# Side-chain swaps in a minibinder against a bacterial serine-protein kinase

The target was a bacterial serine-protein kinase, possibly a single domain of it: MQRLSFDFPADTRILAKIGNLAADAGRNAGFNDVGIGDIQLAIDEACTNTIIHGLKKDPSRTFQLIIQWKTDEIEILIHEKGEPFDPSATRIPDPEASLEDRPVGGLGIYFVRELMDKVEYRTDEEGIKTLRMVKRVSKS

The starting design was a three-helix minibinder of 68 residues: SELEKLMKEIRELLKELEKLFEEKFGEIDPSDMERFISRILNKAKKSEEAAKEIKKRLENKIEELESL

The site had two contrasting parts. Target residues Leu107, Gly108, Tyr110, Phe111 and Leu115 formed a largely hydrophobic helical surface, edged by Glu114. Beside it ran an acidic stretch of helix bearing Asp38, Asp44 and Glu45, along with Leu41, Thr48 and His53. The binder met the site mainly through helices 2 and 3, while helix 1 reached the target's Leu107 and Tyr110.

All structures and binding effects described here were computed, and none has been tested by experiment.

## 1. D32N+F36Y+K43V

These three swaps in helix 2 ranked far worse than the start. Binder Asp32 had hydrogen-bonded to target His53, Phe36 had rested against Leu107, Gly108 and Phe111, and Lys43 had paired with Asp38. Burying a hydroxyl or losing the salt bridge could have been costly, but the variant could not be placed reliably, and no single swap can be blamed.

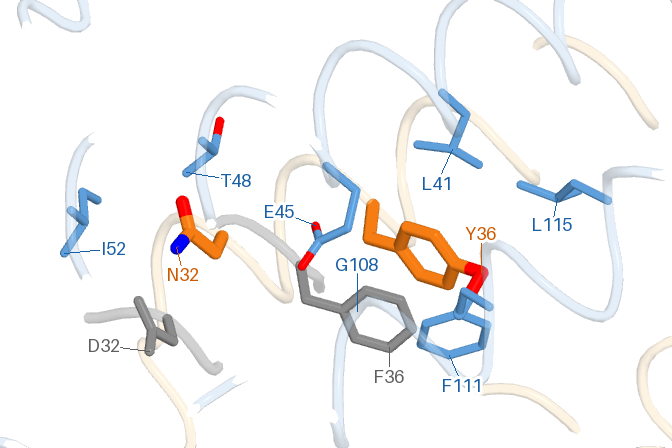
F36Y and D32N near target Ile52, Gly108 and Phe111, with old side chains in gray, new ones in orange and target residues in blue. Here and below, any dashes link polar atoms that lie close in one sampled model; the discussion ignores those that don't recur across predictions.

## 2. A50H

A50H improved predicted binding. The alanine, in helix 3, had made no lasting contact, whereas histidine reached target Asp33. The longer side chain probably extended the edge of the interface, even as binder Arg39 lost touch with target Leu41. This design became the current lead.

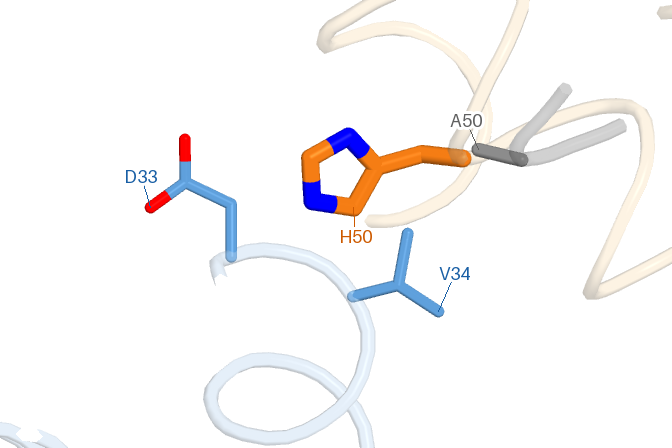
A50H beside target Asp33 and Val34.

## 3. K43M+R57W

K43M+R57W brought a large predicted loss. In the current lead, Lys43 hydrogen-bonded to target Gln40, while Arg57 paired with target Asp38 and lay across Phe111, Glu114 and Leu115. The variant had no dependable binding mode. Removing two positive charges beside an acidic surface is a plausible cause, as is the bulk of tryptophan.

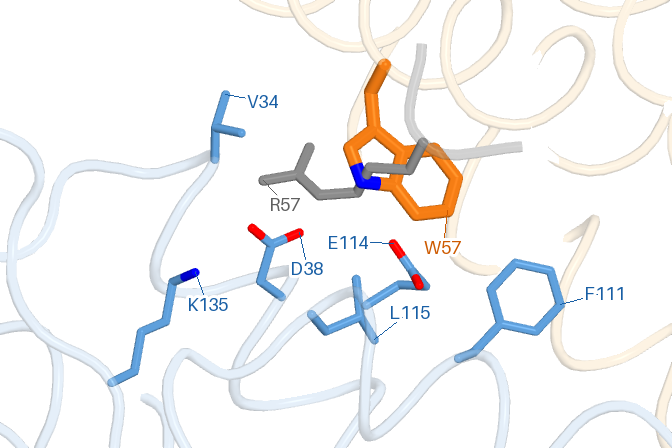
R57W among target Asp38, Phe111, Glu114 and Leu115.

## 4. E27P+R57K

With E27P+R57K, the design ranked better. Binder loop residue 27, previously without a steady partner, gained a backbone hydrogen bond to target Arg102. Lys57 kept arginine's salt bridge and packing but avoided its close approach to the target's positive Lys135. A stiffer loop, less repulsion or both may have helped, and both swaps were carried forward.

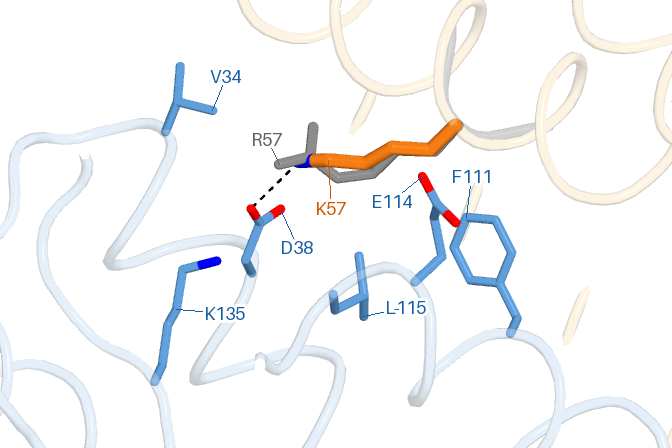
R57K with target Asp38, Phe111 and Lys135.

## 5. F21Y+D32E+E53R

Predicted binding was essentially unchanged by F21Y+D32E+E53R. Binder Tyr21 kept the old ring's contacts and added a hydrogen bond to the backbone of target Leu107. Binder Arg53 gained a salt bridge to target Asp38 but came near Lys135, and Glu32 gave up the hydrogen bond to target His53. Gains and losses may have cancelled, and none of these swaps was kept.

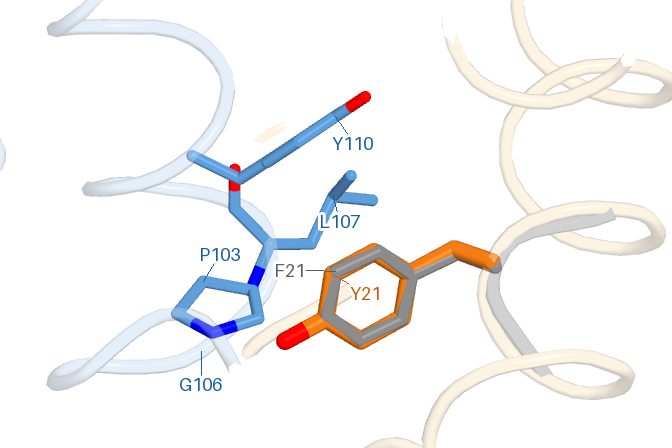
F21Y against target Pro103, Gly106, Leu107 and Tyr110.

## 6. R35L+R39W

R35L+R39W made a far poorer predicted binder. Both helix 2 arginines had contacted target Thr48, and binder Arg39 had also lain along Leu41 and Asp44 and formed a salt bridge with Glu45. No convincing complex emerged, perhaps because hydrophobic side chains left that acidic stretch without polar partners.

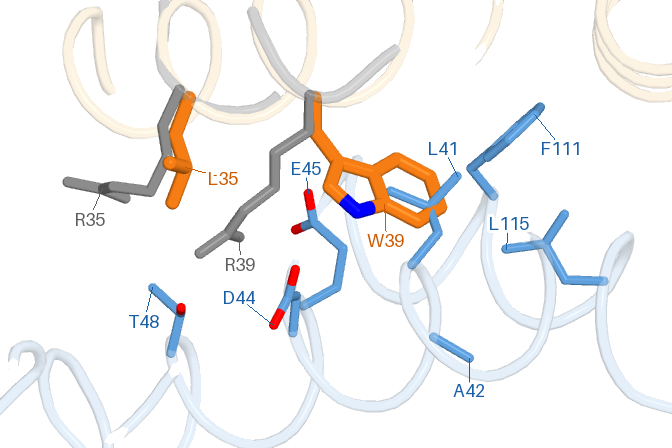
R39W and R35L, overlaid on the earlier design's pose, near target Asp44, Glu45 and Thr48.

## 7. F36E+I40L

This step, F36E+I40L, sharply reduced predicted binding. Binder Phe36 and Ile40 had both touched target Phe111, and the Phe36 ring had also covered Leu107 and Gly108. The variant's placement was uncertain. A carboxylate in such a nonpolar spot is the likelier culprit, although I40L was not tried alone.

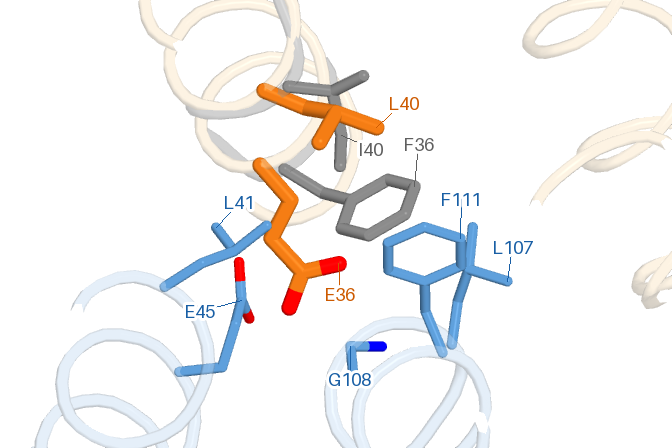
F36E and I40L, superimposed on the earlier design's pose, with target Leu107, Gly108 and Phe111.

## 8. E64Y

The single swap E64Y ranked far worse. The helix 3 glutamate had hydrogen-bonded to target Tyr110, and the new ring leaned on that residue instead. Elsewhere, binder Ile28 lost target Leu107, and binder Asn60 lost target Glu114. This suggests that accommodating the ring disturbed the wider fit.

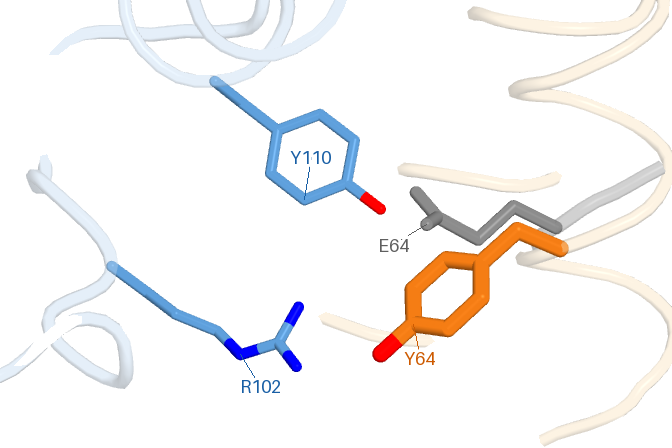
E64Y near target Arg102 and Tyr110.

## 9. F21I+I28R+K61E

A large predicted loss followed F21I+I28R+K61E. Binder Phe21 and Ile28 had helped cover target Leu107, while Lys61 had stretched over target Tyr110, Phe111 and Glu114. With no trustworthy structure for the variant, several explanations remain: a lost ring, a charge against leucine, or an acid facing Glu114.

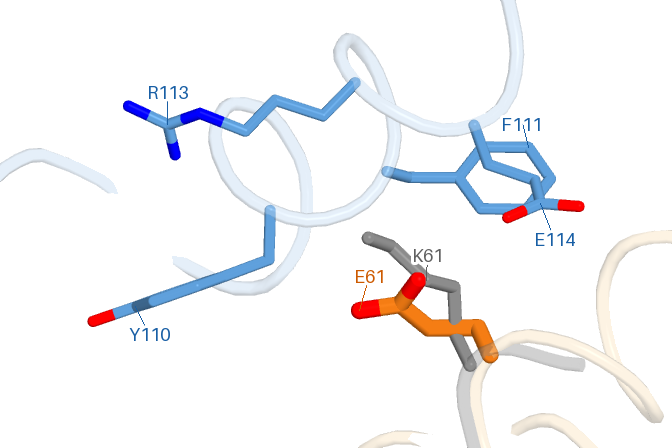
K61E beside target Tyr110, Phe111 and Glu114.

## 10. F21Y+F25Y+D32M

Predicted binding was greatly reduced by F21Y+F25Y+D32M. Both helix 1 phenylalanines had touched target Pro103, and Asp32 had bonded to target His53. The new contacts could not be assigned. Since Tyr21 was tolerated in step 5, suspicion falls more on the other swaps or on the combination.

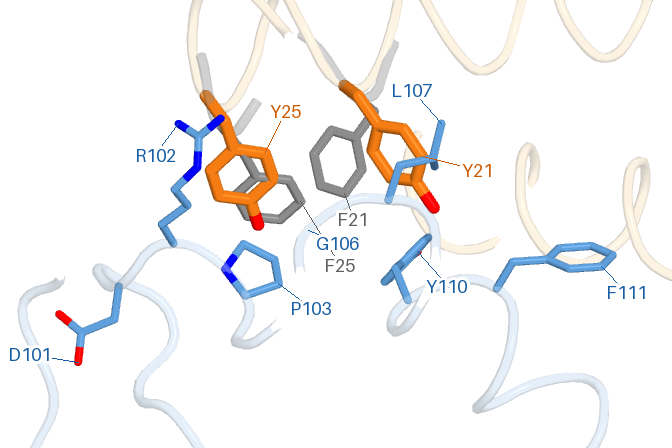
F21Y and F25Y, placed on the earlier design's pose, near target Arg102, Pro103 and Leu107.

## 11. H50E+L65F

H50E+L65F gave a poorer predicted binder. Binder Glu50 still touched target Val34, as histidine did in the current lead, but brought negative charge near Asp38. Binder Phe65 reached target Leu107 as well as Tyr110, while binder Ile28 and Asn60 lost their contacts. Either repulsion or crowding could have outweighed the added packing.

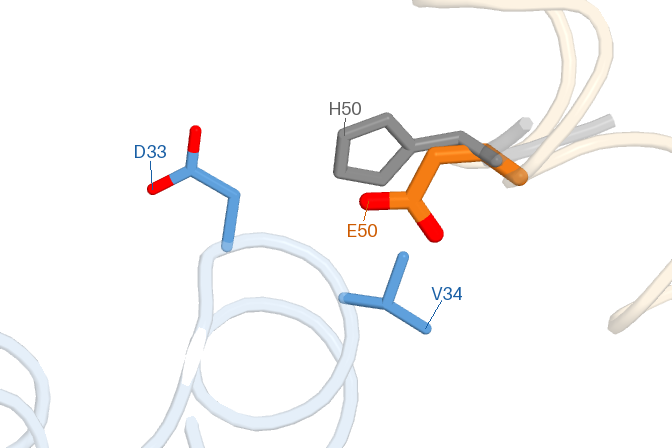
H50E next to target Asp33 and Val34.

## 12. L17F+K57Y

The pair L17F+K57Y ranked far below the current lead. Binder Leu17 had sat against target Leu107, and Lys57 had paired with target Asp38. Tyrosine cannot make that salt bridge, and phenylalanine may have crowded Leu107, but the modelled complex was too uncertain to tell.

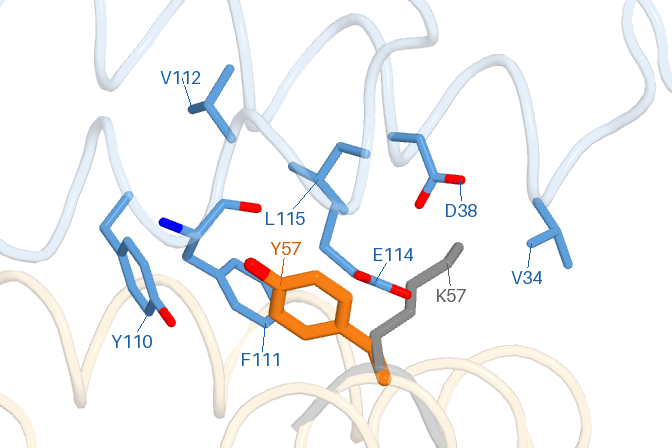
K57Y, overlaid on the earlier design's pose, among target Asp38, Phe111, Glu114 and Leu115.

## 13. F21M+R35H

F21M+R35H produced a large predicted loss. Binder Met21 retained target Leu107 and Tyr110 but no longer reached Pro103 or Gly106, and His35 lost arginine's contact with target Thr48. Binder Ile28, Asn60 and Glu64 shed contacts too. A flat ring may cover the target's loop better than a flexible chain, though either swap could have contributed.

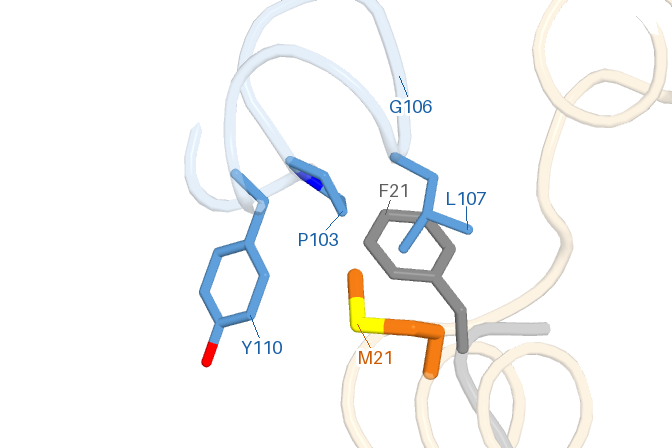
F21M with target Pro103, Gly106, Leu107 and Tyr110.

## 14. K61V

K61V left predicted binding about the same. Valine lost lysine's hydrogen bond to the backbone of target Tyr110 but still touched Tyr110, Phe111 and Glu114. Nonpolar contact therefore seemed to matter more here than positive charge. The current lead retained lysine.

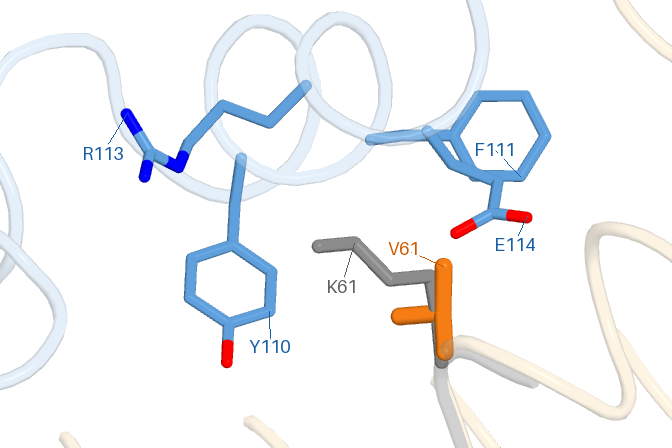
K61V against target Tyr110, Phe111 and Glu114.

## 15. F25V+E64D+L65H

After F25V+E64D+L65H, the design ranked far worse. Binder Val25 lost phenylalanine's contacts with target Arg102 and Pro103. In helix 3, Asp64 lost the bond to target Tyr110 and sat near the like-charged Glu114, while His65 only grazed the Tyr110 ring that leucine had pressed against. The damage may have been cumulative.

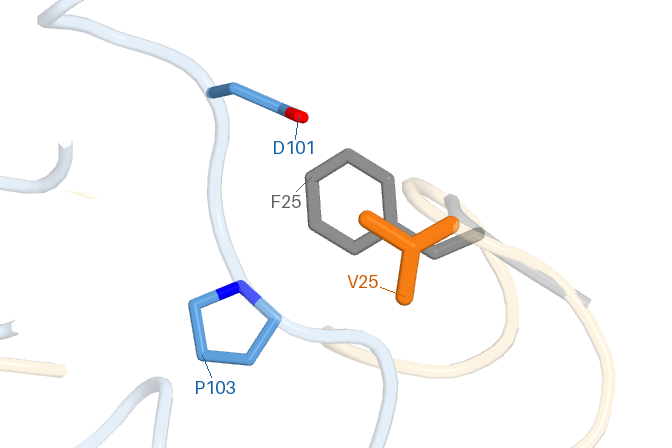
F25V near target Asp101 and Pro103.

## 16. R39Q

On its own, R39Q reduced predicted binding. Glutamine still touched target Leu41 and hydrogen-bonded to Asp44, but the salt bridge to Glu45 and the bond to Thr48 were gone. Together with step 6, this suggests that the acidic stretch favors arginine's charge and reach.

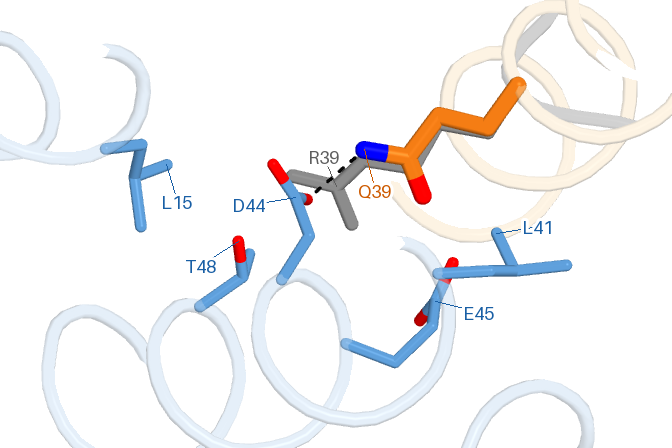
R39Q among target Leu41, Asp44, Glu45 and Thr48.

## 17. E64V

E64V ranked level with the current lead and was not kept. Valine gave up the hydrogen bond to target Tyr110 and only brushed the ring. That bond thus appeared dispensable, which makes tyrosine's bulk the better explanation for step 8.

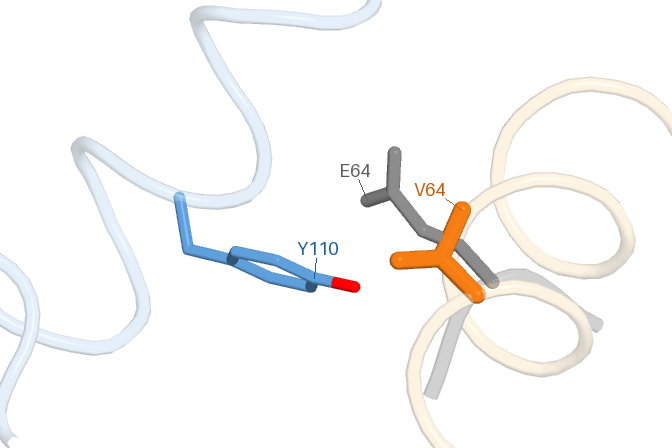
E64V beside target Tyr110.

## 18. I40V+I54M+L58I

I40V+I54M+L58I delivered a predicted gain. Binder Ile54 had scarcely reached target Leu41, whereas Met54 settled against Phe111. Binder Val40 drew back from that ring, and Ile58 maintained contact with it. The three swaps may have improved the fit around Phe111, but their effects were not separated. All were kept.

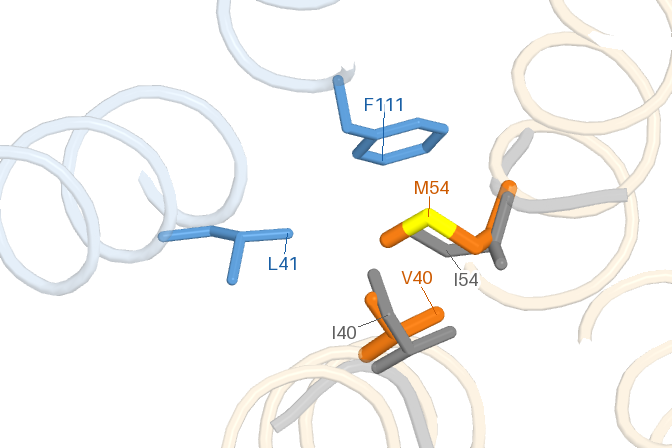
I40V and I54M around target Leu41 and Phe111.

## The best design and what the target wants

The best design carried E27P+I40V+A50H+I54M+R57K+L58I and ranked far better than the start: SELEKLMKEIRELLKELEKLFEEKFGPIDPSDMERFISRVLNKAKKSEEHAKEMKKKIENKIEELESL

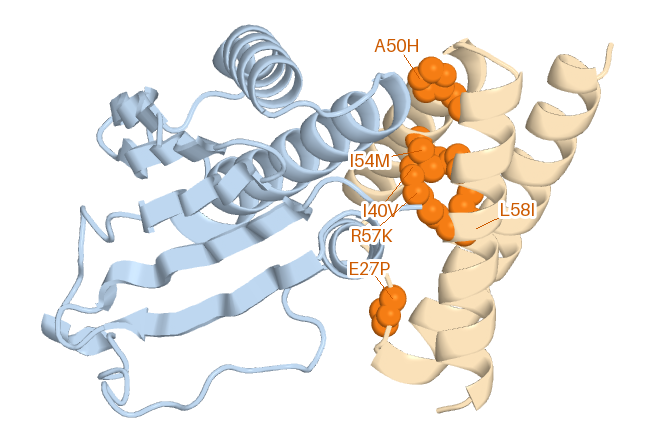
The whole final complex, with the target in pale blue, the binder in pale orange and side chains that differ from the start as orange spheres.

The predictions favor close nonpolar cover over the target's Pro103, Leu107, Tyr110 and Phe111. On the binder, that meant phenylalanines at 21, 25 and 36, supported by Leu17, Ile28, Met33 and Leu65, with Val40, Met54 and Ile58 as a set around Phe111. Most of this evidence came from combined swaps, so individual preferences remain tentative.

Along the acidic helix, they favor long, positive binder side chains: arginine at 39 for target Glu45, and lysine at 57 for target Asp38. At the binder's rim, histidine did better than alanine at 50, and positions 61 and 64 each accepted valine.

The predictions argue against charges on the hydrophobic patch, added acids near target Asp38 or Glu114, and bulky aromatics at binder positions 39, 57 and 64. Several poorer predicted binders lost both Ile28's contact with target Leu107 and Asn60's with target Glu114, so a new contact is expected to help most when it leaves the existing fit intact.